# Antibody Fv variants against a type I restriction-modification S subunit

The target is a bacterial type I restriction-modification system S subunit, possibly a single domain of it.

Target sequence: MDAFGIRVRYFRKSLKLSQDELAEKSDLHRTYIGAVERGERNISLMNIFRLADALQVTAKDLFDNPIENGENTK

Starting Fv: VH: QVQLVQSGAEVKKPGASVKVSCKAFGYTFINHAIHWVRQAPGQGLEWVGWISIKFNITKYAQKFQGRVTMTRDTSISTAYMELSRLRSDDTAVYYCARNMVTLRASYLDVWGQGTMVTVSS VL: DIQMTQSPSSVSASVGDRVTIACRASQDIENYLNWYQQRPGKAPQLLIYAASTLYSGVPSRFSGSGSGTDFTLTINSLQPEDFATYYCQQDFSSTSTFGGGTKLEIK

Structure prediction before any mutation:
Amino acid sequence: MDAFGIRVRYFRKSLKLSQDELAEKSDLHRTYIGAVERGERNISLMNIFRLADALQVTAKDLFDNPIENGENTK
Amino acid sequence: QVQLVQSGAEVKKPGASVKVSCKAFGYTFINHAIHWVRQAPGQGLEWVGWISIKFNITKYAQKFQGRVTMTRDTSISTAYMELSRLRSDDTAVYYCARNMVTLRASYLDVWGQGTMVTVSS
Amino acid sequence: DIQMTQSPSSVSASVGDRVTIACRASQDIENYLNWYQQRPGKAPQLLIYAASTLYSGVPSRFSGSGSGTDFTLTINSLQPEDFATYYCQQDFSSTSTFGGGTKLEIK
């Protein structure tokens, strides 16, 4: 769950979305977005797909370790 | 080697537009966003905006909304910044910079050499 | 936009001195604070990201600390090449902003 929340934040920041903007795009509450990012909530399968769609990624992308840009440039 | 090479200096009259290019070398262009930052003579750095190369999404500083357009051409690994309705206080060096985003950070690791834009009558 | 305030605006120091530069954000930016060095006539260069992480190749005499709203850059044992202007930058919000800069001059 902590790894999932970190990945959600990564993709959100990669699009320069605020938590409010992501909440609106995913039809979720802002406080829920914050809690998910901090690893403070279990997330339902439906909400995983809502987040993936809003972040323009696949649900699989939210569970894979992201490729950090620094590692890709080596 | 990773580098960003910008177009040459420009001299413009008030009311005109300028388009600065930024060509990327040595990395996969769509994997990194580009920021644009300017610096008036003797002054500090001022953020102009950002473009996601992968998604073609932009964000601009509020003072430039309506006057700036950022675009890119992925076929030639080049980003562009166009500033319209120029005035004398737009005189500055304009930099492009590569955005690195990691799980825990976002920063500008590689900068272009800068493009001097001078606006005078 | 989040305002970034740097202090001092300039500082005069000698080779071998220790210098501390402050940067304050108008709201909590966690650790999304970067430091850049700019030598006269050159593009800025990254020194520190994520408040305290040294960028590759940056000498260990540079260090960063802080979180939230208050951040510092410290240069231990100044070298001649360290006389430059230093900028902090937040990249926490959907827009980014730079501090006003601190010019470090030789005494």

The site is largely helical. It combines hydrophobic I6, Y10 and L15 with basic R9, K13 and K16, acidic E21, and a C-terminal loop that includes P66.

Binder residues are always marked heavy or light, and unmarked residues are the target's. Numbering runs sequentially along each chain, not by an antibody scheme. All structures and changes in binding here are computed, not measured. Each mutant is built on the best design so far, the working design, and compared with it.

## Heavy K59V

The binder is changed by heavy K59V, and what follows is a large predicted loss of binding. Heavy K59 lies against K16 and forms a salt bridge with E21. With valine, no reliable pose emerges. A short, uncharged side chain cannot make that bridge, which plausibly explains the loss.

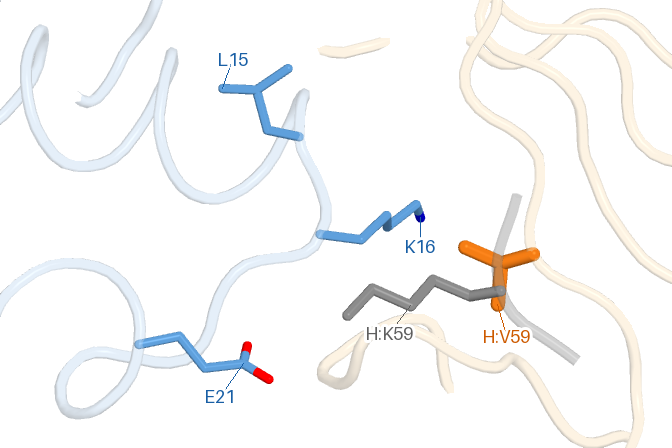
Heavy K59V, with the old side chain in gray, the new one in orange, and target L15, K16 and E21 in blue. Throughout, dashed lines are the polar contacts of just the one model drawn; the text counts only contacts that most of the models share.

## Light E30Y + light F92Y

In the model, light E30Y + light F92Y renders the binder far less sticky toward the target. Beforehand, light E30 pairs with R9 and light F92 makes a backbone hydrogen bond to K13. The mutant cannot be placed with confidence. Removing an acid beside arginine may be costly, but either tyrosine could be responsible.

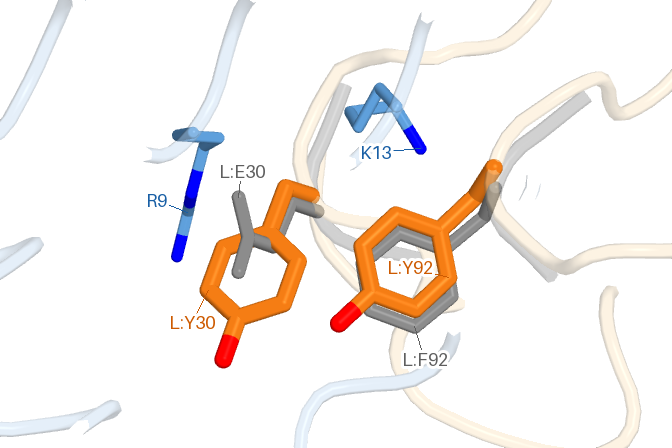
Light E30Y + light F92Y laid onto the earlier design's pose, with target R9 and K13.

## Light S96D

What light S96D does is boost predicted binding. The serine has no lasting contact, whereas aspartate forms a salt bridge with K16. Giving this lysine an acidic partner likely accounts for the gain, and the mutant becomes the working design.

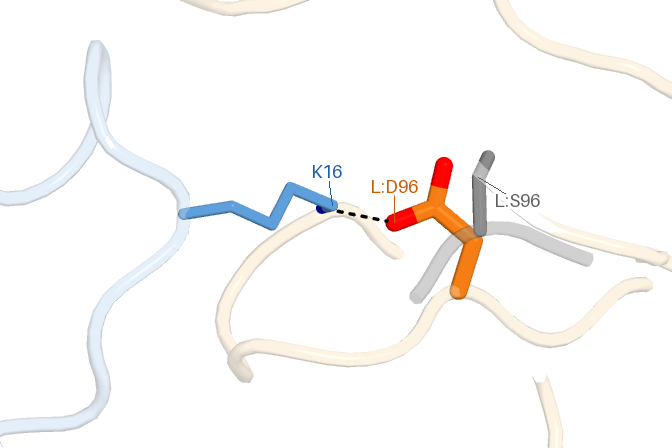
Light S96D with target K16.

## Light Y32F + light F92Y + light D96A

I'd call light Y32F + light F92Y + light D96A a loser for predicted binding, by a wide margin. Both aromatic replacements keep their K13 contacts, but alanine gives up the K16 salt bridge. Heavy W47 also leaves K16, and light S94 leaves S18. The missing acid is the likeliest cause, though it is not isolated here.

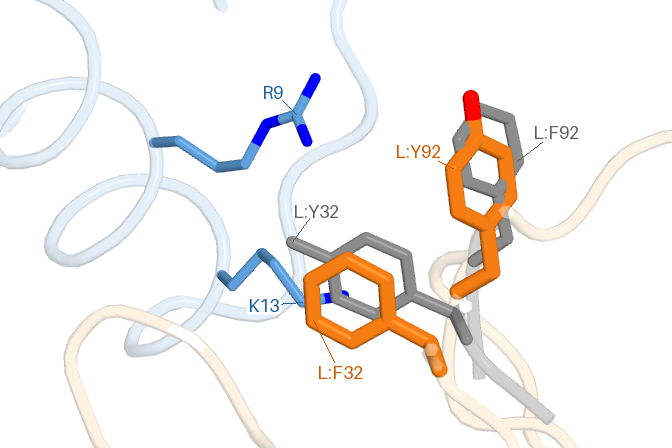
Light Y32F + light F92Y with target R9 and K13.

## Heavy F55Y

Should heavy F55Y be made, recognition of the target is expected to continue about unaltered. Either ring rests on L15, and tyrosine also reaches Q56. The hydroxyl seems to add little, and the working design stands.

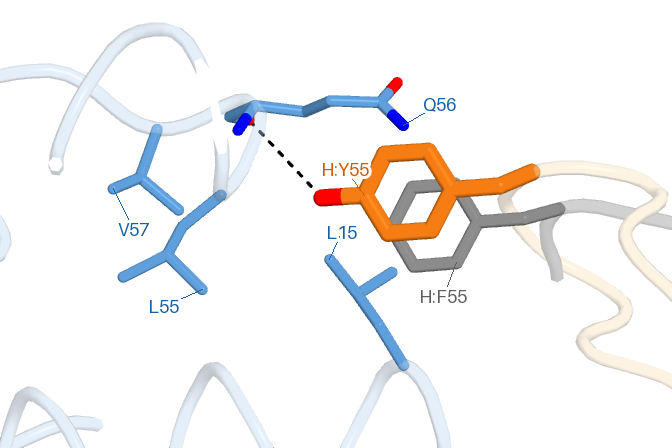
Heavy F55Y with target L15, L55, Q56 and V57.

## Heavy W50Q

Heavy W50Q gives what is predicted to be a far poorer binder than the working design. Tryptophan covers L15 and K16, while glutamine keeps only K16. The pose shifts: heavy N99 gains a hydrogen bond to K16, but that lysine loses its packing with heavy W47 and heavy K59 and its bridge to light D91. The broad indole probably organizes this whole patch.

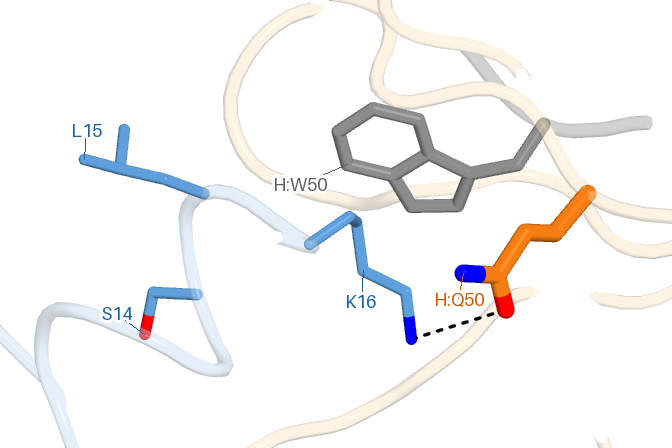
Heavy W50Q with target S14, L15 and K16.

## Heavy F55Y + heavy V101L + heavy S106T

The binder receives heavy F55Y + heavy V101L + heavy S106T, and computed binding is enhanced. At heavy 101, in CDR-H3, valine touches only Y10, whereas leucine spans Y10, K13 and S14. Heavy Y55 stays on L15, heavy 106 loses a faint K13 contact, and in the shifted pose heavy W50 meets S14. Leucine's longer reach is a plausible but untested explanation. All three changes are carried forward.

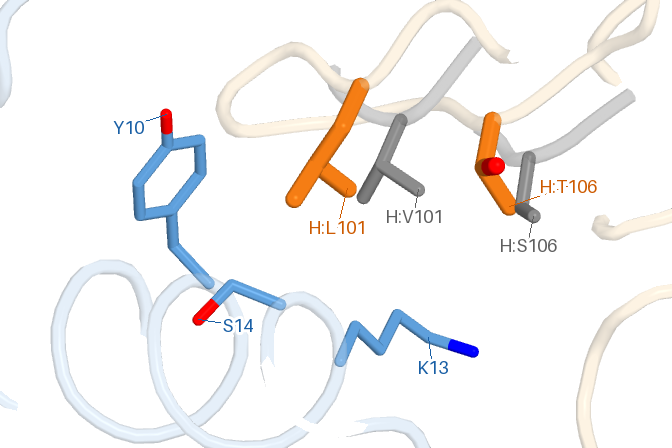
Heavy V101L + heavy S106T with target Y10, K13 and S14.

## Heavy Y55S + heavy L101W + light S93W

Heavy Y55S + heavy L101W + light S93W leaves the modelled binder much less sticky. The changes remove a ring from L15 and add bulk both at the Y10, K13 and S14 patch and where light S93 grazes K16. Crowding is possible, but there is no trustworthy pose to confirm it.

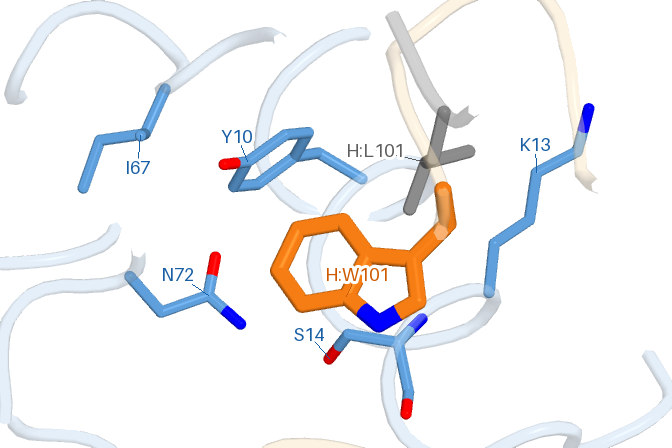
Heavy L101W with target Y10, K13, S14, I67 and N72.

## Heavy S52G + heavy R104Q + light Y32L

What heavy S52G + heavy R104Q + light Y32L does, basically, is leave predicted binding as it was. The heavy changes shed marginal contacts with S14 and I6. Leucine only brushes R9 and K13, where light Y32 packs, and light F92 loses its hydrogen bond to K13. These contacts appear dispensable. The changes are not kept.

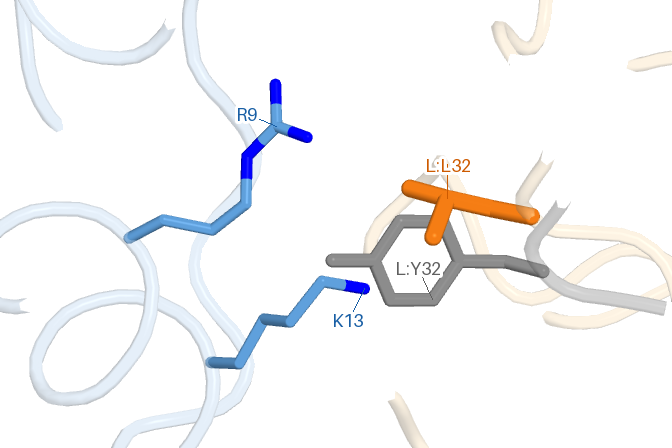
Light Y32L with target R9 and K13.

## Heavy N31F + light F92N

I'd call heavy N31F + light F92N neutral for computed binding, so neither is adopted. Heavy 31 goes from no stable contact to grazing N69, and light 92 trades its K13 backbone hydrogen bond for a faint touch. Heavy W50 leaves S14 and light S94 leaves S18, at no evident net cost.

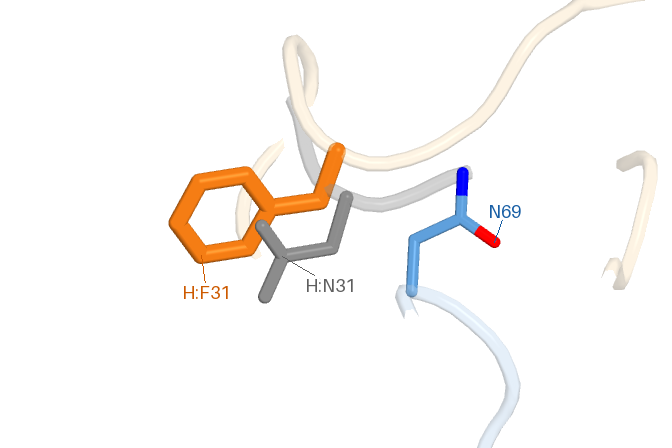
Heavy N31F with target N69.

## Heavy L101Y + heavy L103V + light D91L

Should heavy L101Y + heavy L103V + light D91L be made, recognition is predicted to deteriorate sharply. Heavy Y101 keeps leucine's partners and adds a backbone hydrogen bond with N69. Heavy V103 holds I6 but exchanges Y10 for P66, and light L91 retains the backbone bond to K13. As the pose shifts, heavy H32 meets G70 and heavy W50 leaves S14. Thinner packing on Y10, or losing an acid near the lysines, may be to blame.

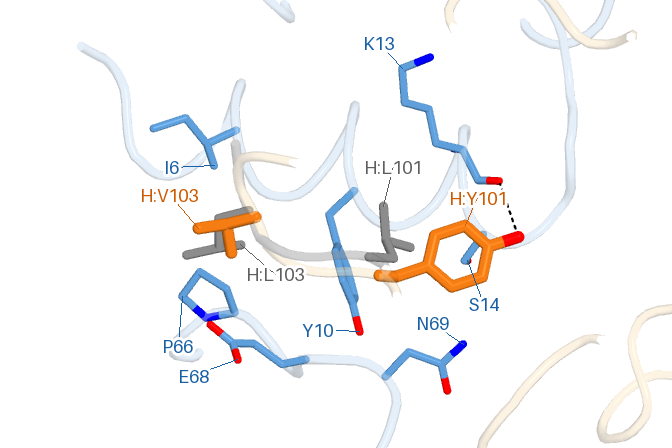
Heavy L101Y + heavy L103V with target I6, Y10, K13, S14, P66 and N69.

## Heavy Y55V + heavy L101G + light Y32S

With heavy Y55V + heavy L101G + light Y32S, the prediction is a poorer binder. Heavy V55 loses L15, and heavy G101 merely skims Y10, N69 and G70. Light S32 hydrogen-bonds to K13 and light D91 gains a salt bridge there, while light F92 loses its K13 bond and heavy W50 leaves S14. The new polar contacts apparently cannot make up for the lost packing.

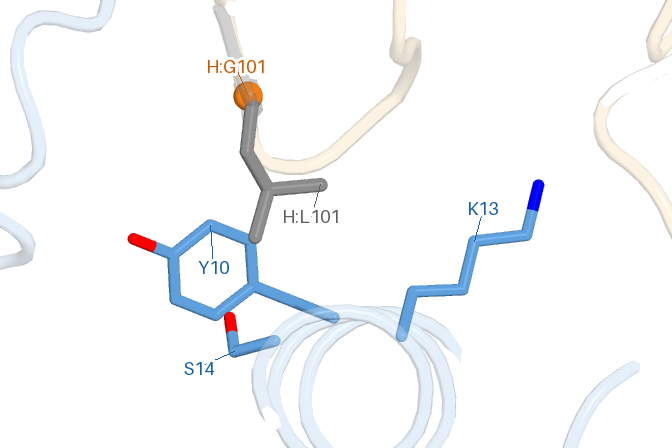
Heavy L101G with target Y10, K13 and S14.

## Heavy I57M + heavy T102A + light Y32W

The binder is changed by heavy I57M + heavy T102A + light Y32W, with no net effect on predicted binding. Heavy M57 settles on L15, which isoleucine only grazes, and heavy 102 stays peripheral. Light W32 keeps K13 but not R9, and heavy W50 loses S14. Small gains and losses may cancel, and the working design is unchanged.

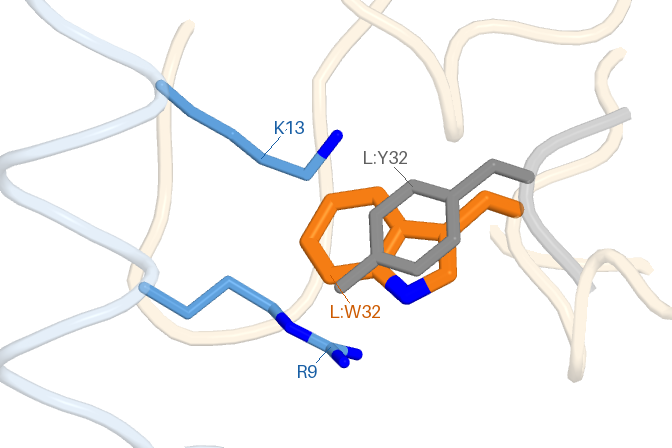
Light Y32W with target R9 and K13.

## Heavy H32V

In the model, heavy H32V renders the binder about as sticky as before and is not retained. Neither side chain holds a steady target contact in this background. The pose shifts, giving heavy L101 a backbone hydrogen bond with N69 and setting heavy T102 against E68, without evident benefit.

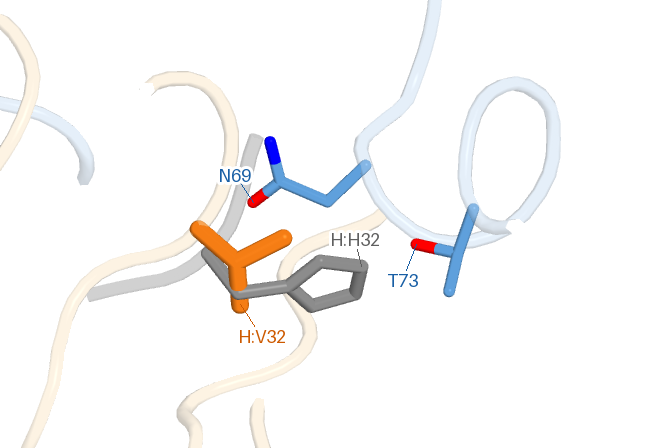
Heavy H32V with target N69 and T73.

## Heavy L101I + heavy T102S + heavy L103F

What heavy L101I + heavy T102S + heavy L103F does is reduce computed binding. Heavy I101 keeps Y10, K13 and S14, heavy S102 meets N72, and heavy F103 adds R7 and P66 to I6 and Y10. Heavy W50 loses S14, but neutral mutants lose that too, so the contacts do not explain the decline.

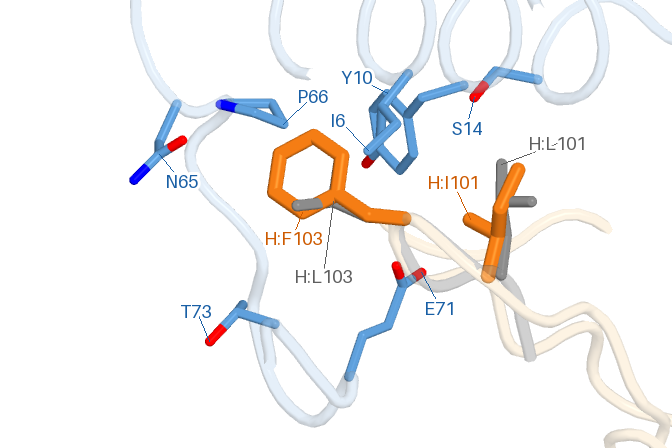
Heavy L101I + heavy L103F with target residues including I6, Y10, S14 and P66.

## Light Y32E + light S94N

I'd call light Y32E + light S94N a winner for predicted binding. At light 32, packing against R9 and K13 gives way to salt bridges with both. Light N94 keeps serine's contacts with L17 and S18 and reaches E21 with a hydrogen bond, while light F92 loses its bond to K13. Charge pairing and the longer amide may each contribute. Both changes enter the working design.

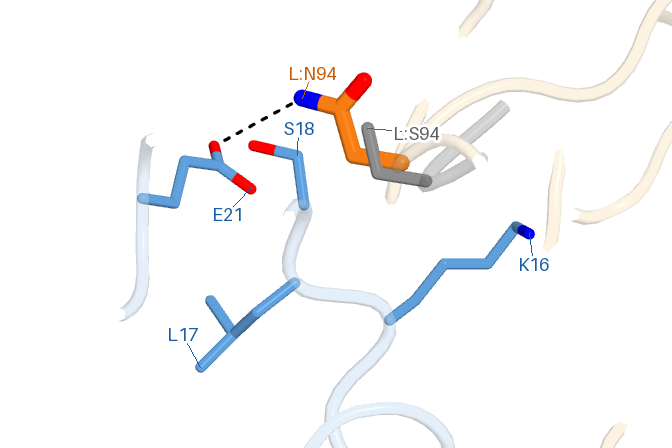
Light S94N with target K16, L17, S18 and E21.

## Heavy N99G + light F92L

Should heavy N99G + light F92L be made, recognition is expected to deteriorate. Heavy 99 has no steady target contact either way. Light 92 goes from brushing R12, K13 and Q19 to a backbone hydrogen bond with R12, while heavy Y55 comes off L15. Glycine might loosen CDR-H3, but the two effects cannot be separated.

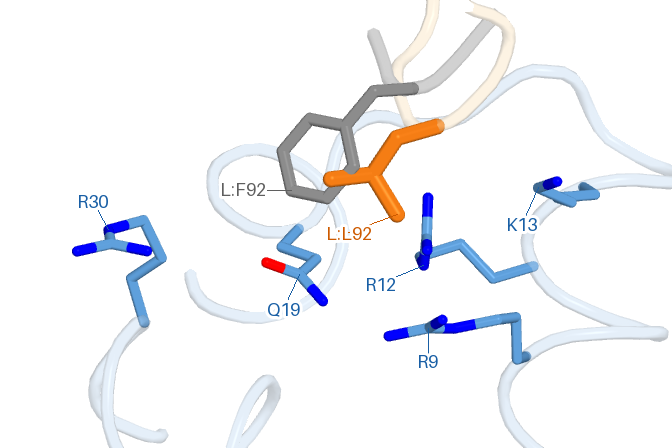
Light F92L with target R9, R12, K13, Q19 and R30.

## The final design and what the target favors

The best design is the light Y32E + light S94N mutant, which also carries light S96D and heavy F55Y + heavy V101L + heavy S106T. It is predicted to bind far better than the start, through a confidently modelled interface.

Final Fv: VH: QVQLVQSGAEVKKPGASVKVSCKAFGYTFINHAIHWVRQAPGQGLEWVGWISIKYNITKYAQKFQGRVTMTRDTSISTAYMELSRLRSDDTAVYYCARNMLTLRATYLDVWGQGTMVTVSS VL: DIQMTQSPSSVSASVGDRVTIACRASQDIENELNWYQQRPGKAPQLLIYAASTLYSGVPSRFSGSGSGTDFTLTINSLQPEDFATYYCQQDFSNTDTFGGGTKLEIK

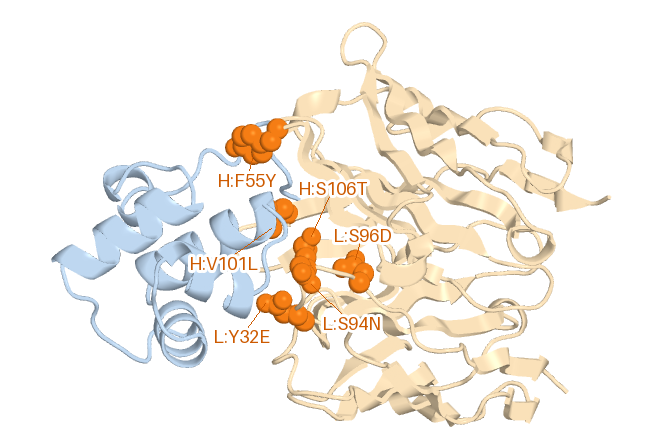
The final complex, with the target in pale blue, the binder in pale orange, and side chains that differ from the start as orange spheres.

The predictions favor acids facing the target's basic residues: light E30 at R9 and R38, light E32 at R9 and K13, and light D96 at K16. Of these, only light D96 has its benefit shown in isolation. Acidic E21 takes the opposite partners, a positive charge from heavy K59 and a hydrogen bond from light N94.

They also favor fitted hydrophobic packing: tryptophan at heavy 50 over L15 and K16, phenylalanine or tyrosine at heavy 55 on L15, and leucines at heavy 101 and heavy 103 around Y10.

The clearest changes to avoid are heavy K59V and heavy W50Q. Mutants that remove the acid at light 30, light 91 or light 96, or replace either CDR-H3 leucine, also fare worse in the predictions, though always alongside other changes. Extra contacts with the target's C-terminal loop bring no evident predicted gain.